User: The target is a phosphoesterase from Bacillota, with this sequence: MGATYGVVLVSDSHGDEKALQKLLSRIAEMERRPDAIFHMGDFVTDGRYLEEESGIPVVSVRGNCDLWAAEEPEDRLLNINGCRVFLTHGHRYRVKAGYLQLTLAAQEREARVCCFGHTHRADCFVDGGCLFLNPGSLLSPRQGNPGYLLLMVDREGNPSADFYEI

The starting minibinder is: NARRAAYSRFRRTQRRVLRALLARGDLGEEREFFRRVYALHERAKTAGAEELPELEAELREILAEMRQ

A model of the two together, with the target as the first chain:
Amino acid sequence: MGATYGVVLVSDSHGDEKALQKLLSRIAEMERRPDAIFHMGDFVTDGRYLEEESGIPVVSVRGNCDLWAAEEPEDRLLNINGCRVFLTHGHRYRVKAGYLQLTLAAQEREARVCCFGHTHRADCFVDGGCLFLNPGSLLSPRQGNPGYLLLMVDREGNPSADFYEI
Amino acid sequence: NARRAAYSRFRRTQRRVLRALLARGDLGEEREFFRRVYALHERAKTAGAEELPELEAELREILAEMRQ
Repeated sequence: MGATYGVVLVSDSHGDEKALQKLLSRIAEMERRPDAIFHMGDFVTDGRYLEEESGIPVVSVRGNCDLWAAEEPEDRLLNINGCRVFLTHGHRYRVKAGYLQLTLAAQEREARVCCFGHTHRADCFVDGGCLFLNPGSLLSPRQGNPGYLLLMVDREGNPSADFYEI
Repeated sequence: NARRAAYSRFRRTQRRVLRALLARGDLGEEREFFRRVYALHERAKTAGAEELPELEAELREILAEMRQ
């Protein structure tokens, strides 16, 4: 039974060291150190870089460009204080064409939060009692500025998220 | 070079422990295990070649605890 669990969500960083170093600077400035970083793919190796440099646990899923990262799964289902969190890059669920397949996948898993990427568009919406979170691209988002989401899950398992620019 | 090889082994064992924690996927309950793993990692960053095998053994103890 822990305190609030804090997670930095990032995706689609595509090997850009400058963007990754900006993110590390923002994390170092945070008053509350995150408990984990979730990297939703493209590229898994960027997550390994973040782990090495920050000392913060990084949880990754494979993106469509991560063909050689065989030891990382395409999807994960995690539990944070009773909140079921579904992680996927999203390409398997064709998220560029709409969210129907993704929302059905989250529903099947009884997820309270679904973190995804692939579209390079930051987005935050609720469907069927699940909070859907996409941080966009850390390198080249399709709209707005590069950024990350800060997901907080409180002691009772209630999720909330806010977007921040790097 | 002996230090680099020992650090590499520590990191491989660390990844095995982390992979086991994620297979359970109960991150809230696993917070203390994660804390212990990364505390060892911070010590390993400045440890010499003779100390690193001891830190790796502590990771193996964490793995054994998880399997109970």

Reply: Every structure and outcome here comes from a prediction model, and no binding has been measured.

User: What does Gly25Glu do to the binder?

Reply: It ranks far worse than the start, which remains the working design. Binder Gly25 sits in the loop between the first two helices and makes a backbone-to-backbone hydrogen bond with target Asn79. The mutant cannot be placed confidently on the target. Glycine allows backbone angles that strain other residues, and the loop may need that freedom.

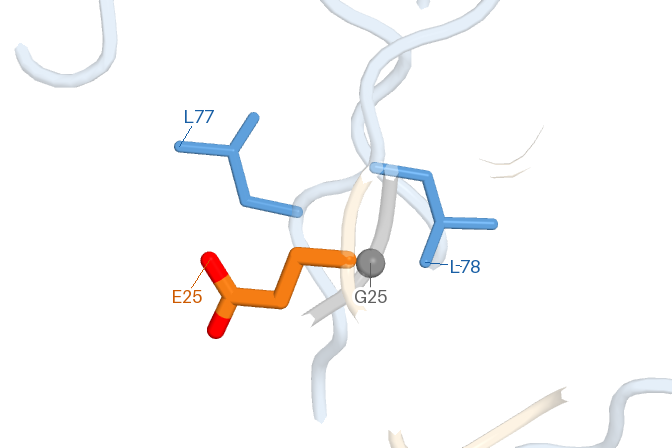
Gly25Glu near target Leu77 and Leu78, with the old residue in gray, the new one in orange and the target's residues in blue. Dashes in these pictures mark polar contacts in a single prediction; the text goes by what most predictions agree on, which may be fewer bonds.

User: How about Tyr7Phe?

Reply: This mutant also ranks far worse and is dropped. Tyr7, in the binder's first helix, only grazes target Glu52, yet removing its hydroxyl leaves no reliable pose. So faint a contact does not explain the loss.

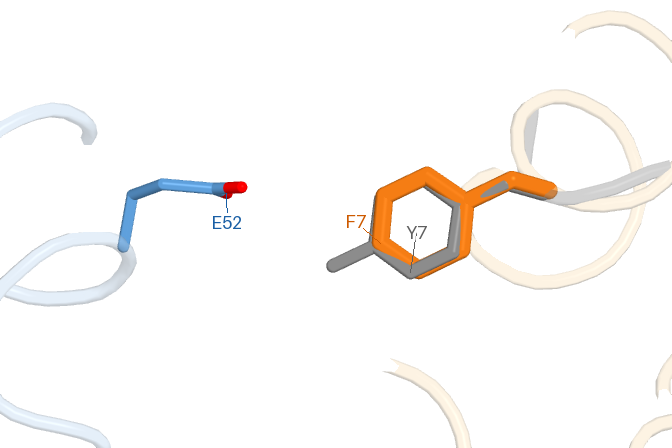
Tyr7Phe laid onto the earlier design's pose, beside target Glu52.

User: And Leu22Met?

Reply: Far worse, so leucine stays. Binder Leu22, late in the first helix, rests against target Val59, and with methionine the docking becomes uncertain. Both side chains are hydrophobic, which suggests that leucine's branched shape fits better than a longer, more flexible chain.

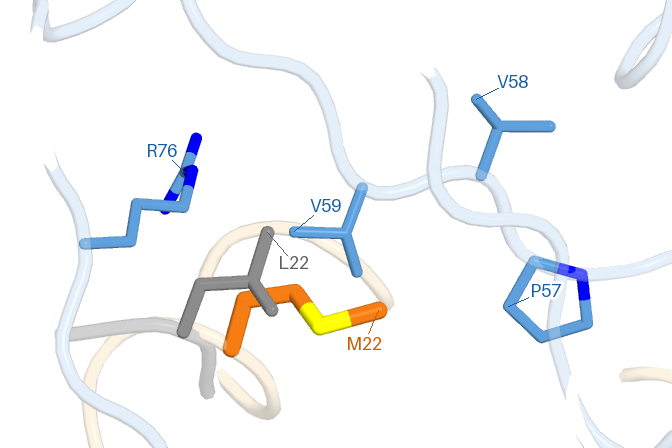
Leu22Met with target Pro57, Val58, Val59 and Arg76.

User: What happens with Gly25Asn?

Reply: It ranks far worse, and the start is kept. Binder Gly25 has its backbone hydrogen bond to target Asn79, whereas the mutant finds no dependable position. Asparagine is neutral and can often replace glycine in turns, so this result and the glutamate one together point more to loop geometry or space than to charge.

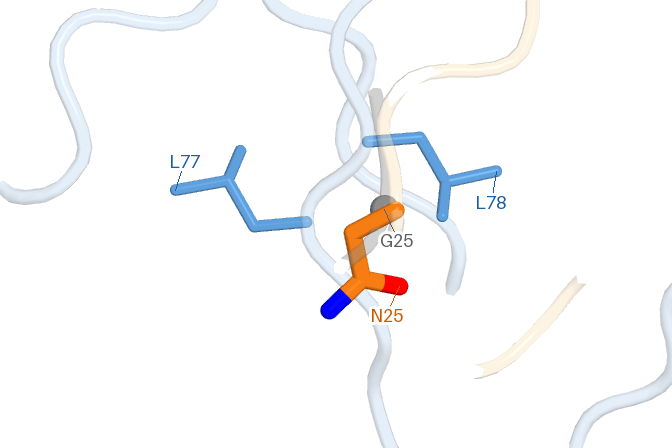
Gly25Asn near target Leu77 and Leu78.

User: What about Gly28Val?

Reply: That one ranks better and becomes the working design. In the binder's loop, Gly28 only brushes target Tyr5, Asn79, Ile80 and Asn81, while valine packs against Tyr5 and Asn81. The likely gain is a compact nonpolar side chain covering surface that glycine leaves open, including an aromatic ring.

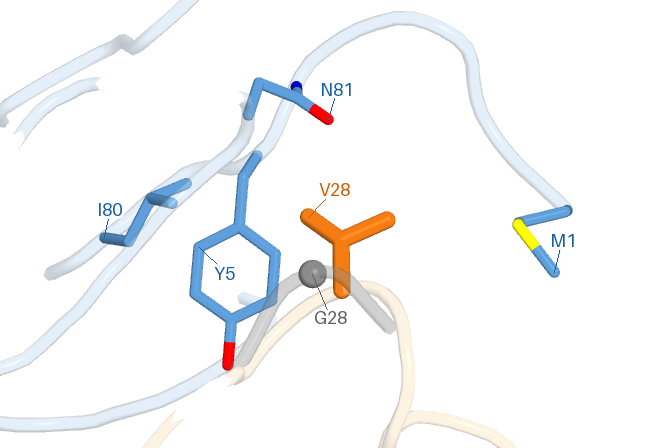
Gly28Val with target Met1, Tyr5, Ile80 and Asn81.

User: With Val28 in the binder, how does Gly25Glu fare?

Reply: Again it ranks far worse, and glycine is retained. The working design still joins the backbones of binder Gly25 and target Asn79, while the mutant has no trustworthy pose. Valine nearby does not appear to relax the loop's need for glycine here.

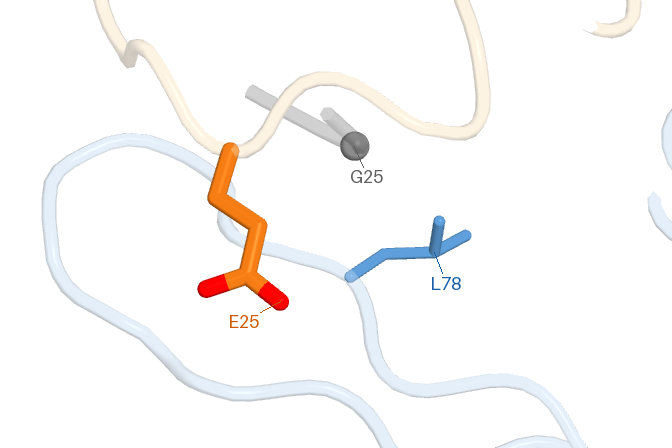
Gly25Glu superimposed on the earlier design's pose, near target Leu78.

User: What is the effect of Leu22Ala?

Reply: The ranking is far worse, so the mutation is discarded. Binder Leu22 now lies against target Val59 and Arg76, and with alanine the model is unsure where the binder sits. Alanine is probably too short to fill that space. Since methionine also loses, shape may matter as well as size.

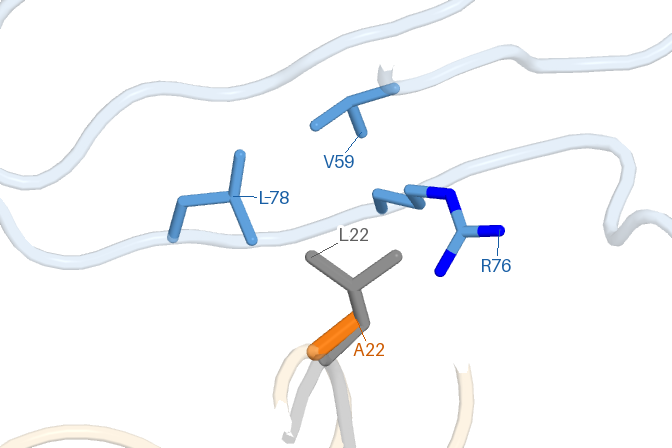
Leu22Ala laid onto the earlier design's pose, with target Val59, Arg76 and Leu78.

User: And Arg24Gln?

Reply: It ranks far worse and is not kept. Arg24, at the end of the binder's first helix, has no consistent contact with the target, yet the glutamine mutant cannot be docked with confidence. The contacts offer no explanation.

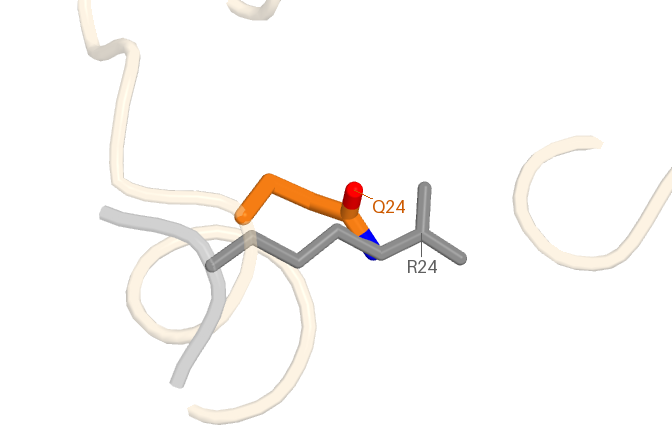
Arg24Gln, with no target residue close enough to be drawn.

User: How does Gln14Lys compare?

Reply: Far worse than the working design, which stands. Binder Gln14, in the first helix, has no lasting partner on the target in this design, and lysine leaves the pose uncertain. A positive charge might seem suited to nearby target Glu51 and Glu52, and the contacts do not show why it fares badly.

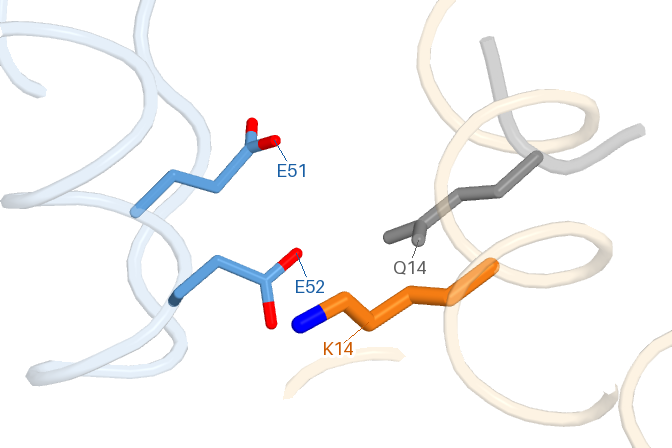
Gln14Lys near target Glu51 and Glu52.

User: What does Arg31Glu do?

Reply: The charge reversal ranks far worse and is rejected. From the binder's second helix, Arg31 forms a salt bridge with target Asp35, leans on Tyr5 and hydrogen-bonds to the backbone of Gly2, though it also lies near the positive Arg32. Glutamate gives no convincing complex. Repulsion from target Asp35 and the loss of arginine's contacts plausibly outweigh any attraction to Arg32.

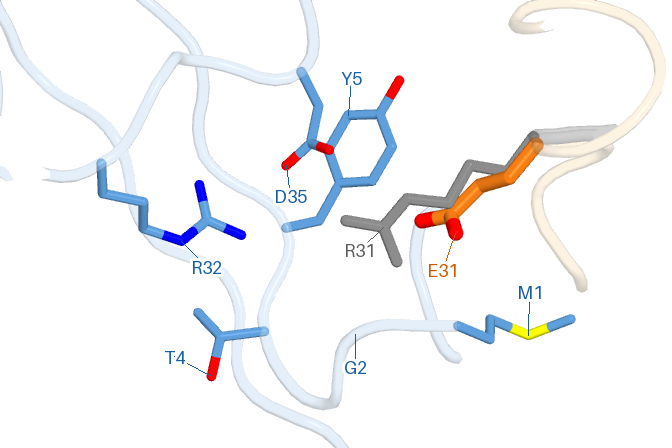
Arg31Glu overlaid on the earlier design's pose, with target Met1, Gly2, Thr4, Tyr5, Arg32 and Asp35.

User: And Arg31Leu, at the same position?

Reply: It too ranks far worse, so arginine stays. Leucine could in principle pack on target Tyr5, but it cannot replace the salt bridge to Asp35 or the hydrogen bond to Gly2, and no reliable pose emerges. Both mutants suggest that this site needs arginine's reach and positive tip.

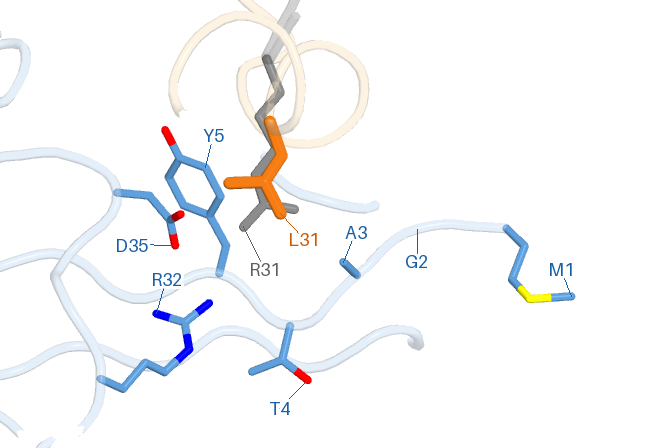
Arg31Leu among target residues including Gly2, Tyr5, Arg32 and Asp35.

User: What about Lys45Tyr?

Reply: This ranks far worse, leaving the working design unchanged. Binder Lys45, in the second helix, lies along target Glu52 and hydrogen-bonds to its backbone. With tyrosine, the binder's placement is in doubt. A flexible, positive side chain may suit this acidic stretch better than a bulky neutral ring.

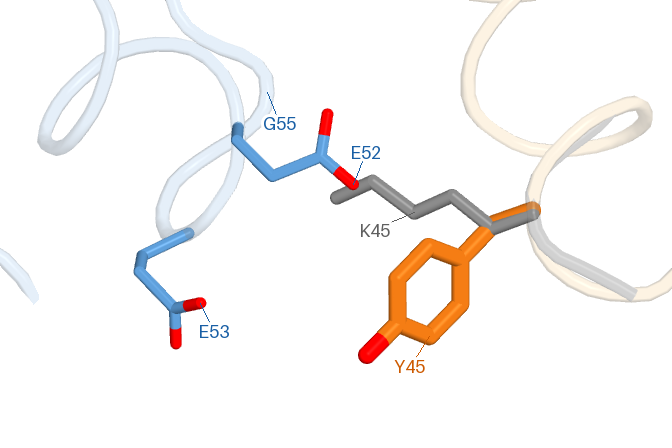
Lys45Tyr laid onto the earlier design's pose, with target Glu52, Glu53 and Gly55.

User: How does Tyr38His do?

Reply: Histidine ranks far worse and is set aside. Binder Tyr38, in the second helix, hydrogen-bonds to target Glu51 and packs against Glu51, Ile56 and Pro57, while the mutant lacks a well-defined pose. Its smaller, more polar ring probably cannot supply the same reach and nonpolar packing.

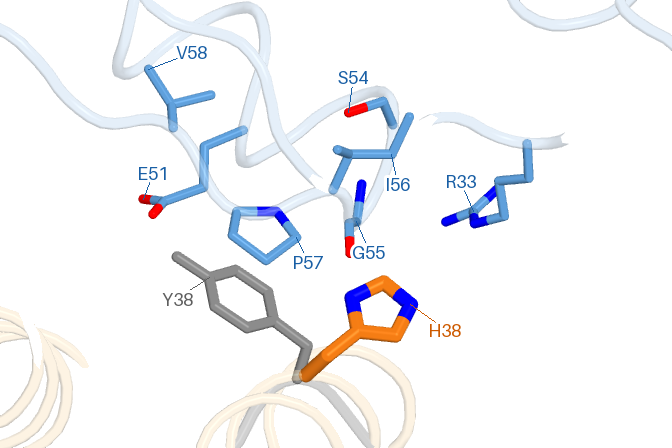
Tyr38His superimposed on the earlier design's pose, with target residues including Glu51, Ile56 and Pro57.

User: And Arg19Ser?

Reply: It ranks about the same, and the working design keeps arginine. Here Arg19, in the binder's first helix, only skims target Glu71, and serine makes no steady contact. In this pose there seems to be little to lose.

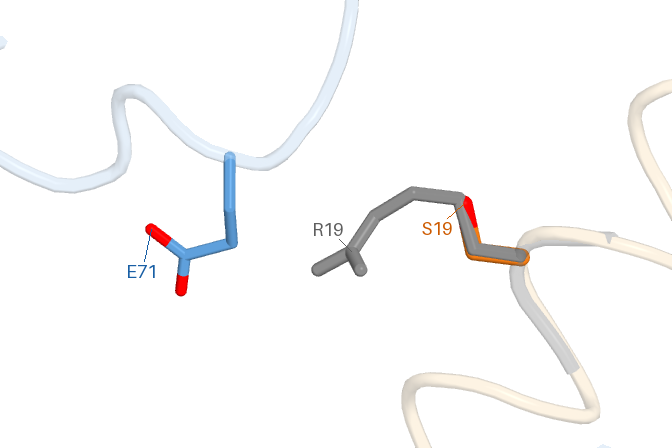
Arg19Ser near target Glu71.

User: What happens with Tyr38Arg?

Reply: The mutant ranks far worse, so tyrosine remains. Arginine could in theory pair with target Glu51, but tyrosine's hydrogen bond and packing give way to an uncertain pose. Together with histidine, this suggests that the broad ring against target Ile56 and Pro57 is hard to replace with a more polar group.

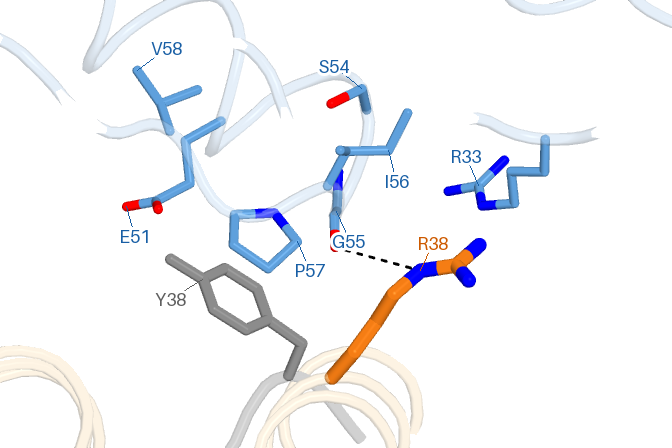
Tyr38Arg with target residues including Arg33, Glu51, Ile56 and Pro57.

User: How about Arg11Lys?

Reply: It ranks better and joins Gly28Val in the working design. In the binder's first helix, Arg11 forms salt bridges with target Glu51 and Glu52. Lysine pairs with Glu52 and Glu53 instead and packs against Glu52, and the pose shifts.

Binder Gln14 gains a hydrogen bond to the backbone of target Glu52, while binder Arg15 and Leu18 settle against target Arg48 and Glu51, respectively. In exchange, binder Tyr7 loses the hydrogen bond and packing it has with target Glu52 in the Gly28Val design, and binder Leu22 leaves target Val59. The charge is unchanged, so the benefit may come from this reseating of the helix.

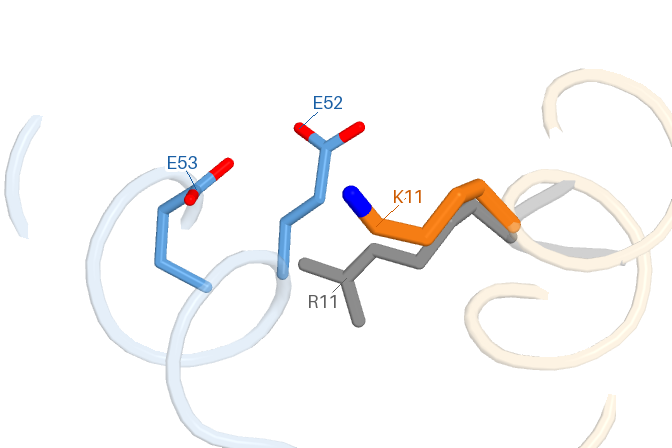
Arg11Lys with target Glu52 and Glu53, the old binder laid onto the new pose.

User: What does Arg19His do?

Reply: It ranks far worse and is dropped. In the shifted pose, binder Arg19 makes salt bridges with target Glu51 and Glu72 and a hydrogen bond to the backbone of Val58, despite lying near target Arg76. Histidine, shorter and mostly neutral, yields no dependable complex. Arginine's new role probably explains the contrast with Arg19Ser, although serine is untested in this pose.

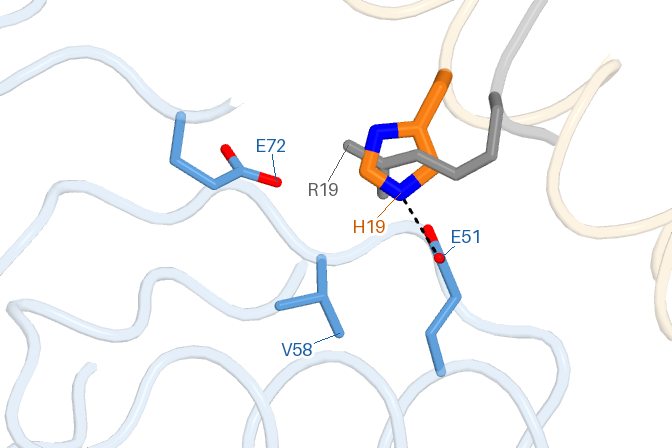
Arg19His with target Glu51, Val58 and Glu72.

User: And Arg35Asp?

Reply: This mutant ranks better and is carried forward. Binder Arg35, in the second helix, has a salt bridge with target Asp35 but sits close to target Arg32 and Arg33. Aspartate forms a salt bridge with Arg33 instead, at the price of a like charge near target Asp35. The trade suggests that this position feels the target's arginines more than its aspartate.

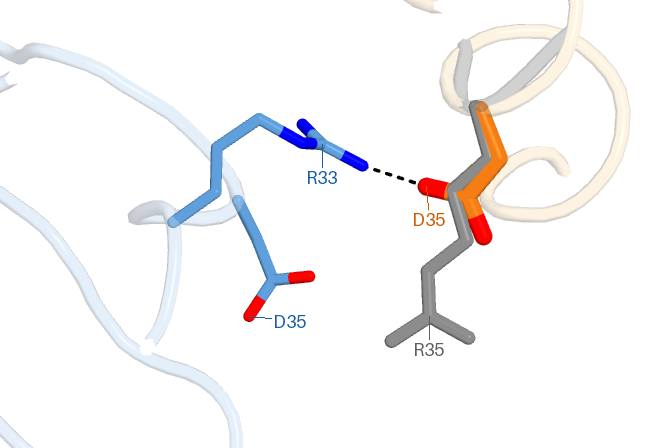
Arg35Asp with target Arg33 and Asp35.

User: What about Val28Gly?

Reply: The reversion ranks far worse, so valine stays. Binder Val28 packs against target Tyr5 and Ile80, whereas glycine makes only glancing contact with Tyr5, Asn79 and Asn81.

Elsewhere, binder Arg15 gains salt bridges to target Glu51 and Glu72, and binder Leu18 meets target Pro57. However, binder Gln14, Arg19 and Leu27 lose their respective contacts with target Glu52, Glu72 and Val59. Valine outranks glycine in two backgrounds, which supports the idea that it anchors the loop.

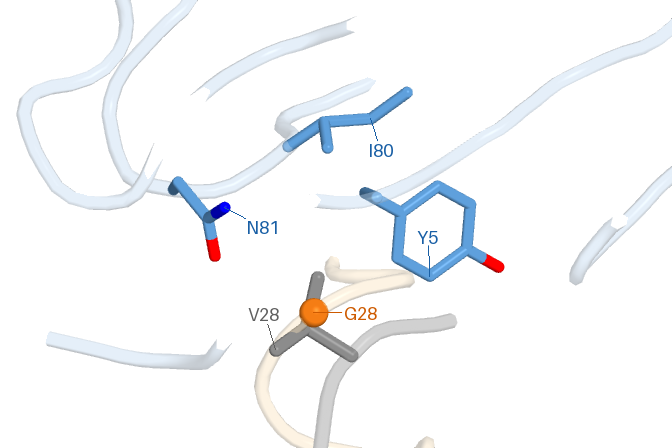
Val28Gly with target Tyr5, Ile80 and Asn81.

User: Which design is best overall?

Reply: Arg11Lys/Gly28Val/Arg35Asp, which ranks far better than the start and has a confidently predicted interface. Its sequence is: NARRAAYSRFKRTQRRVLRALLARGDLVEEREFFDRVYALHERAKTAGAEELPELEAELREILAEMRQ

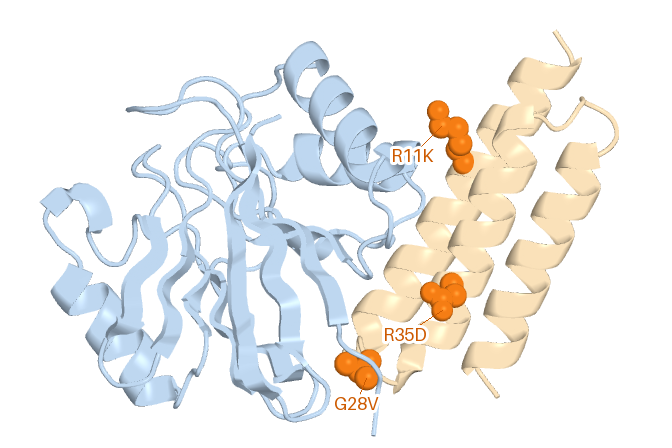
The whole final complex, with the target in pale blue, the binder in pale orange and the side chains that differ from the start as orange spheres.

User: What does this target want from a binder?

Reply: The predictions favor a closely fitted nonpolar center. In the binder's loop, Val28 covers target Tyr5 and Ile80, and Leu27 covers target Phe38 and Val59. Binder Leu22 and Phe34 meet target Pro57, and binder Tyr38 lies against target Arg33 and Ile56. Among the residues compared, glycine is preferred at binder position 25, valine at 28, leucine at 22 and tyrosine at 38.

Around that center, they favor locally matched charges: binder Lys11 for target Glu52 and Glu53, binder Arg19 for target Glu72, binder Arg31 for target Asp35, and binder Asp35 for target Arg33. Binder Gln14 and His41 add hydrogen bonds to the target's backbone from Glu51 to Ser54. The roles of binder Leu27, Phe34 and His41 rest on modelled contacts alone.

The predictions disfavor replacing binder Gly25, trimming the side chains at 22 or 28, swapping Tyr38 for a more polar residue, and giving up arginine at 31 or, in the final pose, at 19. They also argue against treating weakly engaged positions as free to change, since the mutations at binder positions 7, 14 and 24 all rank far worse.